# Side-chain recognition between a minibinder and an HPt domain

The target is an HPt domain-containing protein from Paracoccus.

Target sequence: MIDWRRVAAVRHEVGEAEFRPIIEMFLDEIEGAIMGIAASDAAGGLAGDAASLRHALQFMKGCALNIGLTALCQTCDAWEAMLLQGRQASLRTQTLMESYAASKRALMRDIEARTAHQDTGAA

Starting minibinder: SEEEEAERLFVEAIKRFLQRIKKHFKGNMKVLKRLLRLMARNLAKQPNKYDKLQRRTIKKVLRKVRAEDGDDDDEEEEEEEE

The two are predicted to dock like this:
């Protein structure tokens, strides 16, 4: 679900003080992309706007890759494959949103534990 | 075309995101440079053209940030070759 090596690399490069704000900026961008996809879907536009959907998926994948959201990257790849086959009608934005929410919960749980600076060895 | 428009919008989205990051780190150029470098490295192994476009855009921003911070010891001399 999460590539913790990439999460640790971000934390190392930006430092503890900036780590959570930066992760949240990446998450905010991903959420914006998902909201845009969901809005397009609600308007019945996914089938007629495949290029915009591809752009949103690729932008979201780039953000996810940088912060180690491996499961979301895989979902983005699967969605792009469906688009290239003309099968966007089979795509379910609820599934995308639920997959992202699971990844976000796991990531934020770890961030909250580490932000406390309590290295008790219980992790 | 639809593909050309999508690529343009993709680059614009990247630029917007990078400007948010740059604004956030306005007073800490060292951290900004390290983050941008990490982001570009993470995309280097990706064969997808959109990942390559994103990486190129990130590297352009990184180059500008390095120049603004005076961290361009090797590149200042090379830029005169153009």
């Amino acid at each position: 679900m999460i590539d913790w090596r990439r999460v640790a690399a971000v934390r190392h490069e930006v430092g503890e003080a900036e780590f959570r704000p930066i992760i949240e900026m990446f998450l905010d961008e991903i959420e914006g992309a998902i909201m845009g996809i969901a809005a397009s879907d609600a308007a019945g536009g996914l089938a007629g706007d495949a290029a915009s959907l591809r752009h949103a998926l690729q932008f979201m994948k780039g953000c996810a890759l940088n912060i180690g959201l491996t499961a979301l990257c895989q979902t983005c790849d699967a969605w792009e494959a469906m688009l290239l086959q003309g099968r966007q009608a089979s795509l379910r934005t609820q599934t995308l949103m639920e997959s992202y929410a699971a990844s976000k919960r796991a990531l934020m749980r770890d961030i909250e534990a580490r932000t406390a600076h309590q290295d008790t060895g219980a992790a | 075309s639809e593909e050309e428009e999508a690529e343009r919008l993709f680059v614009e989205a990247i630029k917007r995101f990078l400007q948010r990051i740059k604004k956030h780190f306005k007073g800490n150029m060292k951290v900004l440079k390290r983050l941008l470098r990490l982001m570009a490295r993470n995309l280097a192994k990706q064969p997808n053209k959109y990942d390559k476009l994103q990486r190129r855009t990130i590297k352009k921003v990184l180059r500008k940030v390095r120049a603004e911070d005076g961290d361009d010891d090797d590149e200042e001399e090379e830029e005169e070759e153009e």

All structures and binding effects here are model predictions, and experiments might show otherwise.

## Step 1: F10V/F17I/F25W

Three phenylalanines in binder helix 1 change together. F10 lies against target H55, Q58 and F59, F17 sits among target F26, E29, F59 and C63, and F25 meets target E18 and I22.

Predicted affinity decreases sharply, and the starting design remains the parent sequence. No reliable bound arrangement emerges. The smaller, branched replacements may fit poorly around target F59, although the bulkier tryptophan could also contribute.

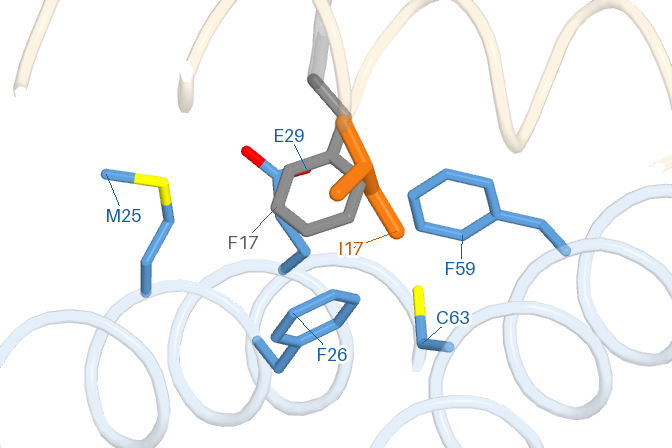
F17I beside target M25, F26, E29, F59 and C63, with the old side chain gray, the new one orange and target residues blue. The close-ups each come from a single predicted structure, whose polar contacts are dashed; the description keeps to bonds found in a majority of the models.

## Step 2: F10L/A13S/L43F

Binder F10 covers target H55, Q58 and F59, and A13, a turn along helix 1, also touches that phenylalanine. L43 in helix 2 only grazes target L65.

The combination is predicted to be helpful and becomes the parent sequence. L10 retains target Q58 and F59, S13 hydrogen-bonds to target H55, and F43 rests on target G62 and L65. Binder E2 and E5 also reach target A51, and binder L9 meets target H55. A smaller residue at 10 and a hydroxyl at 13 may seat helix 1 more closely.

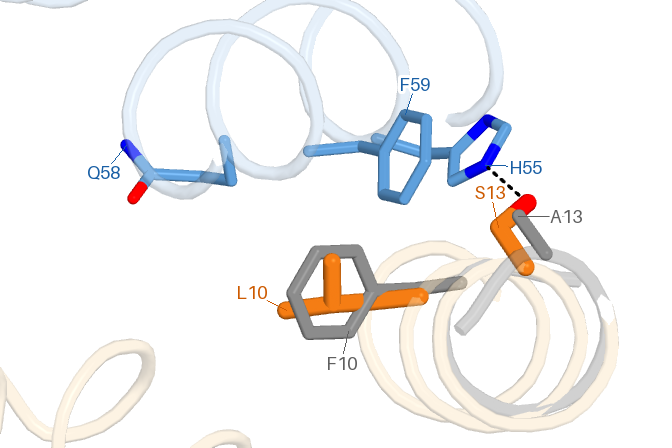
F10L and A13S beside target H55, Q58 and F59.

## Step 3: E3N/F17Y/I21E

Within helix 1, F17 is surrounded by target M25, F26, E29, F59 and C63. E3 lightly contacts target R54, and I21 brushes target I22 and M25.

These edits are predicted to be very harmful and are dropped. The binder can no longer be placed with confidence. A hydroxyl and a carboxylate near a largely nonpolar patch probably cost too much to strip of water.

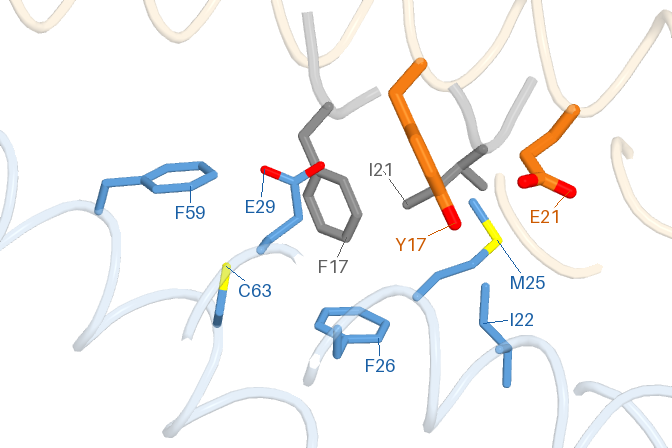
F17Y and I21E, overlaid on the parent sequence's pose, with target I22, M25, F26, E29, F59 and C63.

## Step 4: F43L

This edit restores leucine in helix 2, where F43 lies over target G62 and L65.

Predicted affinity is essentially unchanged, and the parent sequence keeps F43. L43 still touches target L65, while binder D51 gains a salt bridge to target K61. The ring appears dispensable, suggesting that the gain in step 2 comes mainly from F10L, A13S or both.

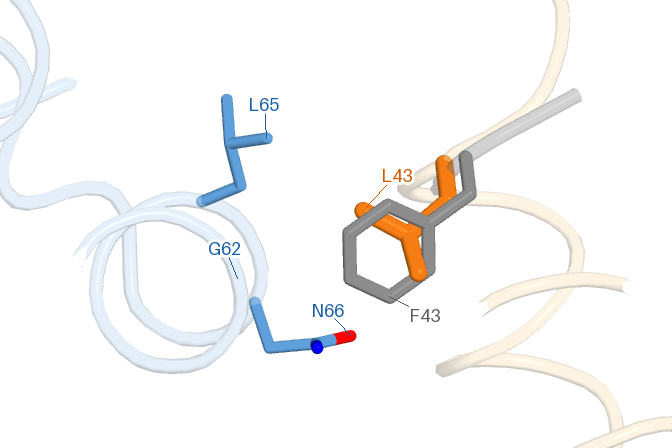
F43L beside target G62, L65 and N66.

## Step 5: R34K/L38F/N42D

In helix 2, R34 forms a salt bridge with target E13, and L38 covers target A9, V10 and E13. N42 hydrogen-bonds to target R6 and N66 and touches L65.

A large decrease in predicted affinity leaves the parent sequence in place. K34 loses the salt bridge, F38 extends to target R6, and D42 pairs with that arginine but leaves target L65 and N66. The new charge pair apparently cannot offset what the edits disturb.

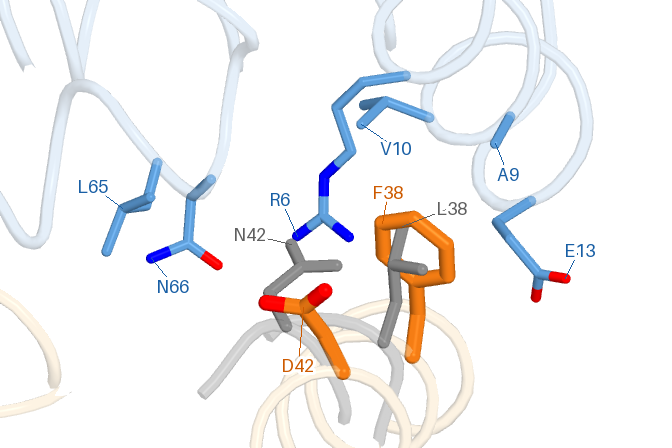
L38F and N42D with target R6, A9, V10, E13, L65 and N66.

## Step 6: L10F/L35Y/N42Y

L10 in helix 1 contacts target Q58 and F59. In helix 2, L35 fits against target V14 and I22, and N42 links target R6 and N66.

Predicted affinity decreases steeply, so none is kept. F10 holds the same partners, but the start of helix 1 leaves target A51. Y35 adds target F26, and Y42 loses the asparagine's hydrogen bonds. The larger rings may prop the surfaces apart.

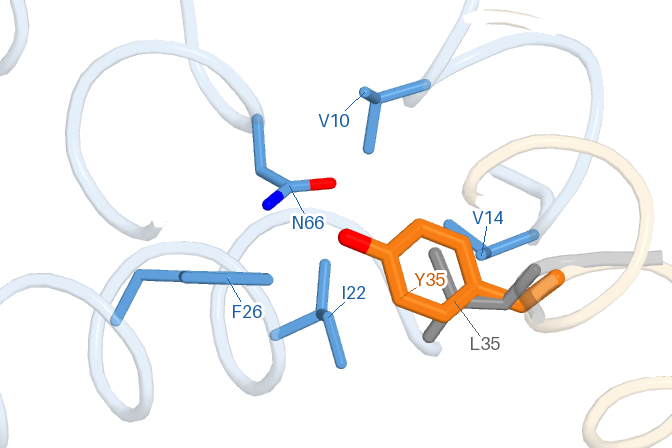
L35Y among target V10, V14, I22, F26 and N66.

## Step 7: N42D

Here the only edit is to the helix 2 amide that hydrogen-bonds to target R6 and N66.

It is predicted to be very harmful and is discarded. D42 scarcely reaches target R6 and loses N66. Aspartate resembles asparagine in shape, but its charged side chain cannot donate a hydrogen bond and is costly to bury. That likely makes it unsuitable even beside an arginine, and could account for step 5.

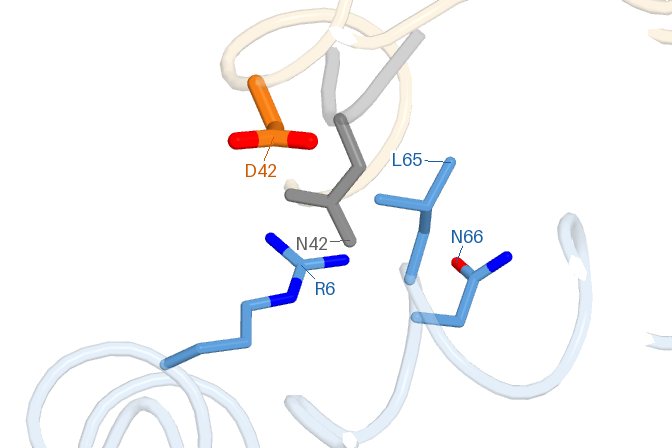
N42D beside target R6, L65 and N66.

## Step 8: F25V/L35G/N42S

F25 in helix 1 touches target E18 and I22. In helix 2, L35 meets target V14 and I22, while N42 bonds to target R6 and N66.

Predicted affinity decreases greatly, and the parent sequence stands. No dependable complex is modelled. Shrinking all three residues probably leaves gaps, and glycine may also destabilize helix 2.

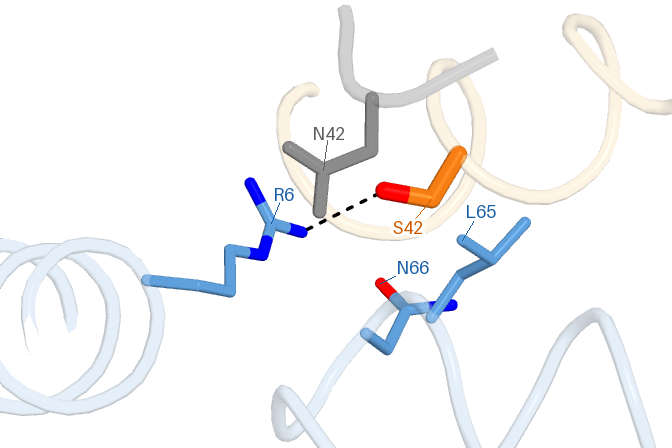
N42S beside target R6, L65 and N66.

## Step 9: F25L/G27N/N48S

Binder F25 rests against target E18 and I22. The other positions are in loops, where G27 has no stable partner and N48 skims target Q58 and K61.

The edits are predicted to be harmless but bring no gain and are not retained. L25 keeps the ring's partners, while N27 and S48 make no lasting target contact. An aliphatic side chain seems sufficient at 25.

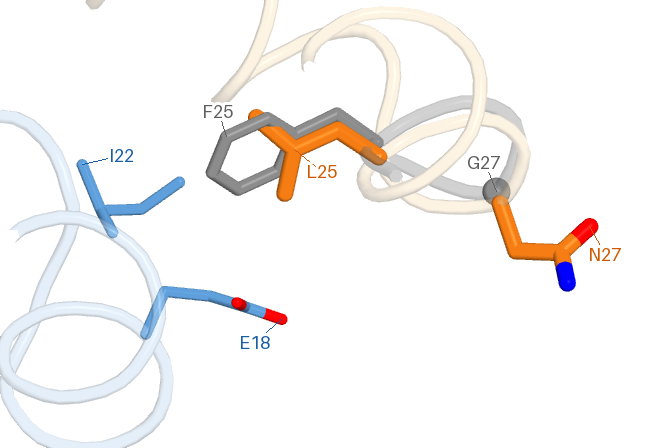
F25L and G27N with target E18 and I22.

## Step 10: E3Q/R20T/N42W

In helix 1, E3 grazes target R54, and R20 touches target M25 and forms salt bridges with D28 and E29. Binder N42 bridges target R6 and N66.

Predicted affinity holds level, and the parent sequence stays. Q3 hydrogen-bonds to target R54, T20 keeps only target M25, and W42 lies against target R6 and N66. The broad, neutral ring may replace hydrogen bonding with packing. The salt bridges also seem replaceable, although opposing effects could cancel here.

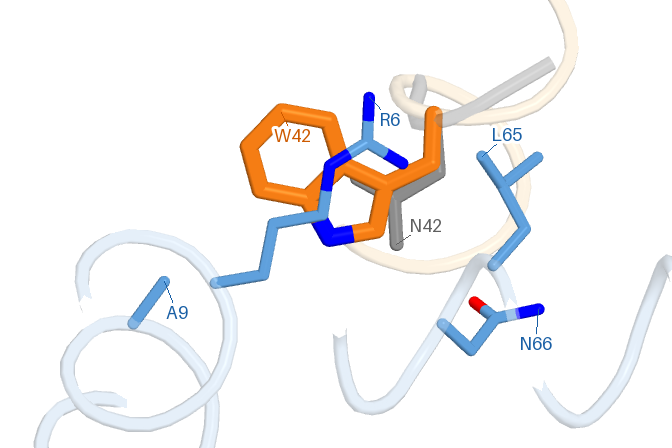
N42W beside target R6, A9, L65 and N66.

## Step 11: F17Y

This edit adds a hydroxyl to the helix 1 ring enclosed by target M25, F26, E29, F59 and C63.

The result is a large decrease in predicted affinity, so F17 stays. Y17 loses target M25 but keeps its other neighbours and even hydrogen-bonds to target N66. That bond probably fails to repay the cost of burying a hydroxyl. This edit could explain much of step 3.

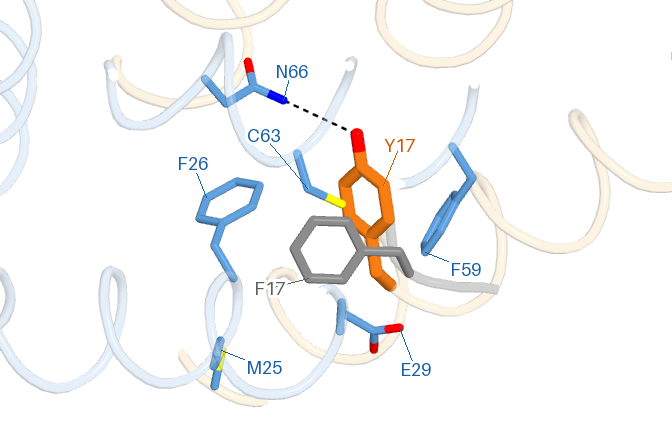
F17Y among target M25, F26, E29, F59, C63 and N66.

## Step 12: Q54Y

Q54 in binder helix 3 hydrogen-bonds to the backbone of target Q58.

The edit is predicted to be harmless, though it is not carried forward. Y54 bonds instead to the backbone of target F59 and leans on F59 and G62, apparently an even exchange.

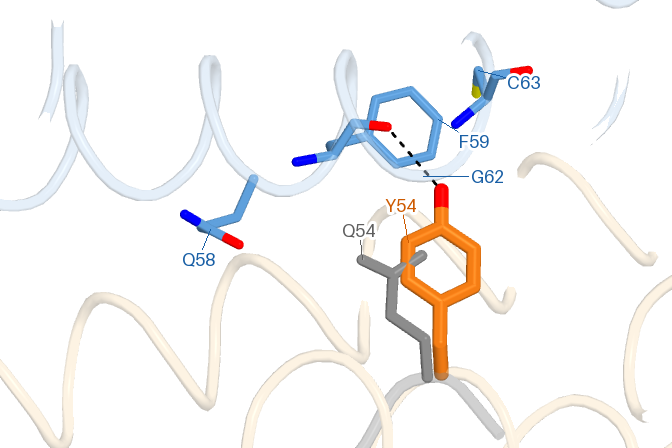
Q54Y beside target Q58, F59, G62 and C63.

## Step 13: L10H/M39E/N42Y

Binder L10 meets target Q58 and F59. In helix 2, M39 lies against target F26 and N66, and N42 bonds to target R6 and N66.

Together the edits are predicted to be very harmful, and all are dropped. H10 keeps its neighbours, E39 loses target F26, and Y42 again lacks the hydrogen bonds. Polar groups beside the target's phenylalanines are a plausible cause, but the tyrosine may share the blame.

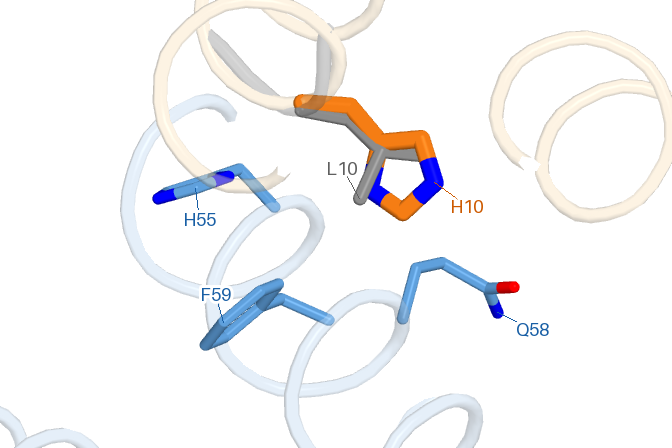
L10H beside target H55, Q58 and F59.

## Step 14: F25K

Lysine replaces the helix 1 ring that touches target E18 and I22.

Predicted affinity decreases, and F25 is retained. K25 reaches the same residues and forms a salt bridge with target E18, but binder H24 loses its hydrogen bond to that glutamate. Since leucine is tolerated in step 9, nonpolar cover for target I22 probably matters more than the charge pair.

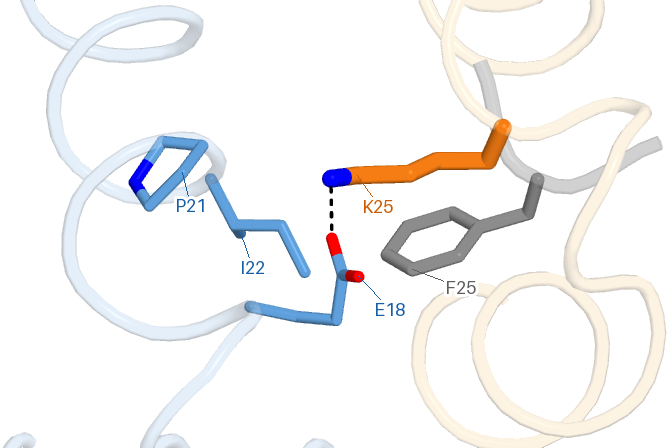
F25K beside target E18, P21 and I22.

## Step 15: E5D/F43L/N48E

E5 in helix 1 touches target A51, F43 in helix 2 covers target G62 and L65, and loop residue N48 brushes target Q58 and K61.

This set is predicted to be harmful and is discarded. None of the new residues holds a steady target contact, and binder L9 leaves target H55. Because F43L alone is neutral, the loss likely involves E5D, N48E or the combination.

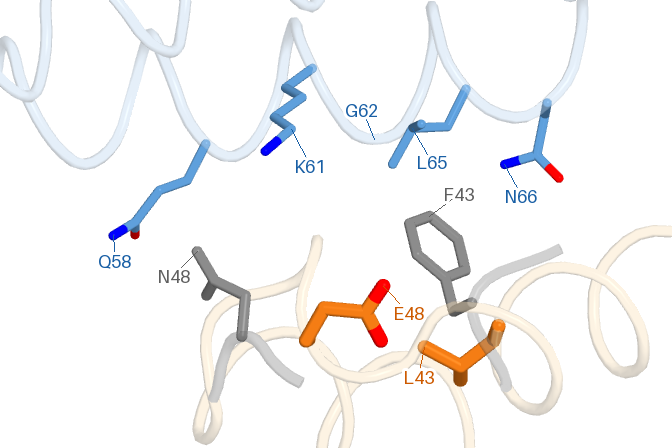
F43L and N48E with target Q58, K61, G62, L65 and N66.

## Step 16: Y50P

Y50 sits at the start of binder helix 3, against target Q58.

Predicted affinity increases, and P50 enters the parent sequence. Proline preserves the contact, while neighbouring binder D51 gains a salt bridge to target K61. That bridge also appears without benefit in step 4, so the gain may owe more to proline's constrained backbone, which suits the first turn of a helix.

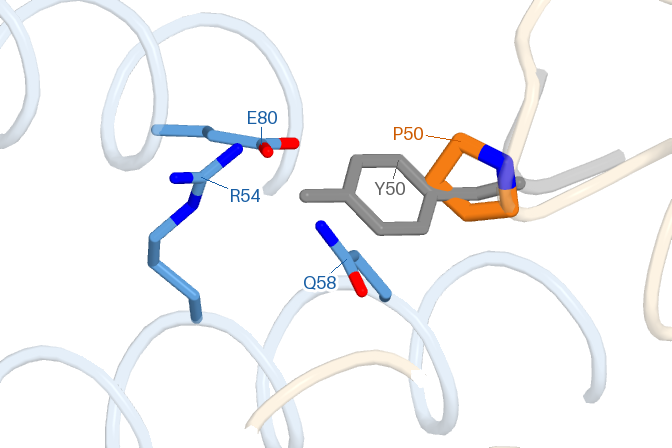
Y50P with target R54, Q58 and E80.

## Step 17: L38R/M39N/N42L

Along helix 2, L38 covers target A9, V10 and E13, M39 meets target F26 and N66, and N42 bonds to target R6 and N66.

Predicted affinity decreases sharply, leaving the parent sequence unchanged. The bound arrangement is too uncertain to interpret. Making two nonpolar residues polar while removing a hydrogen-bonding amide probably mismatches this face of the target.

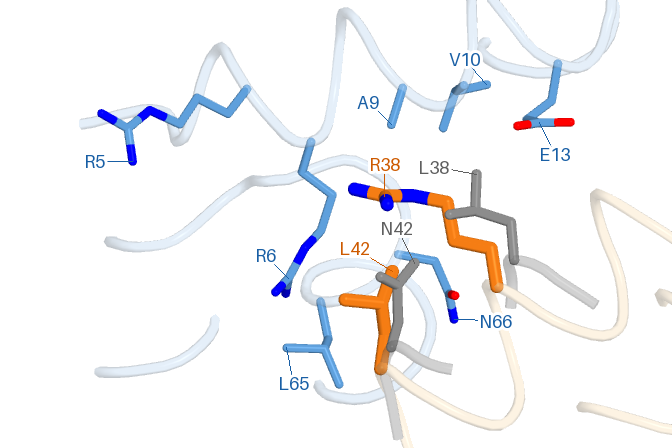
L38R and N42L, overlaid on the parent sequence's pose, with target R5, R6, A9, V10, E13, L65 and N66.

## Step 18: I14T/V31A/R66A

I14 in helix 1 touches target F59, and V31 in helix 2 touches target V14. R66 in helix 3 has no regular target partner.

Predicted affinity is about the same, and the edits are not kept. T14 only skims target F59, A31 grazes target E13, and A66 stays unengaged. The original contacts presumably contribute little.

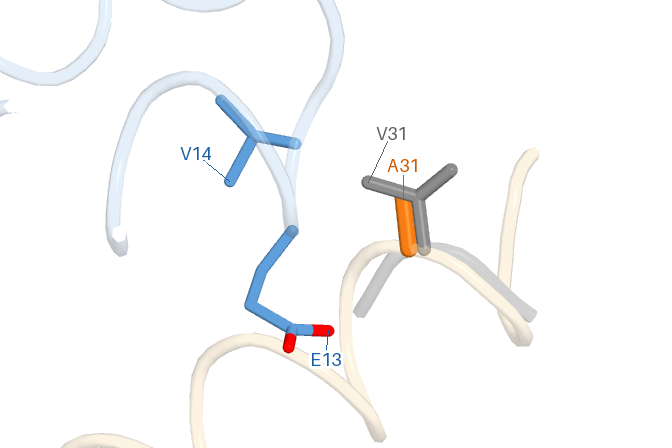
V31A beside target E13 and V14.

## Step 19: A6L/K45E/D51A

A6 in helix 1 touches target A51, K45 in helix 2 has no stable partner, and D51 in helix 3 pairs with target K61.

The edits are predicted to be helpful and are adopted. L6 spreads across target R54, H55 and Q58, and E45 forms a salt bridge with target R6. Binder E3 now pairs with target R54, while binder A51 gives up the bridge to target K61. Fuller packing and better charge matching are both plausible reasons, though neither is isolated.

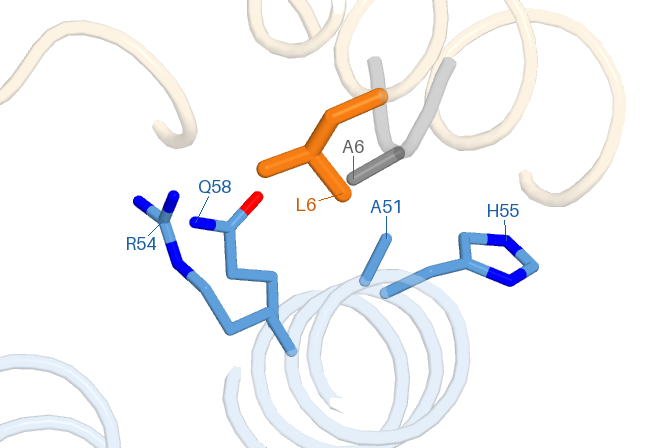
A6L beside target A51, R54, H55 and Q58.

## What the target wants from a binder

The best design comes from step 19 and carries A6L/F10L/A13S/L43F/K45E/Y50P/D51A. Its interface is confidently modelled, and its predicted affinity is far above that of the start.

Final sequence: SEEEELERLLVESIKRFLQRIKKHFKGNMKVLKRLLRLMARNFAEQPNKPAKLQRRTIKKVLRKVRAEDGDDDDEEEEEEEE

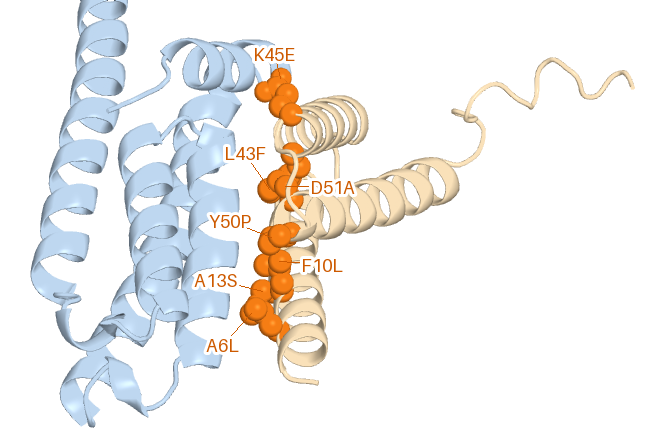
The final complex, with the target pale blue, the binder pale orange and side chains that differ from the start as orange spheres.

The predictions favor a nonpolar centre built around binder F17, beside target F26 and F59. Phenylalanine or leucine suits binder position 25. Binder L35, L38 and M39 extend this surface, though they are tested only in combinations.

Around that centre, they favor binder L6, L10 and S13 against the target helix bearing H55 and F59, glutamate at 45 facing target R6, and proline at 50. Of these, only the proline's benefit is shown by a single edit. Binder position 42 appears to need a neutral side chain that reaches target N66, as asparagine and tryptophan do. Binder positions 14, 31, 43 and 54 are more forgiving.

The clearest edits to avoid are F17Y, N42D and F25K. On this target, a new hydrogen bond or salt bridge can accompany lower predicted affinity when it brings a polar group into a nonpolar contact.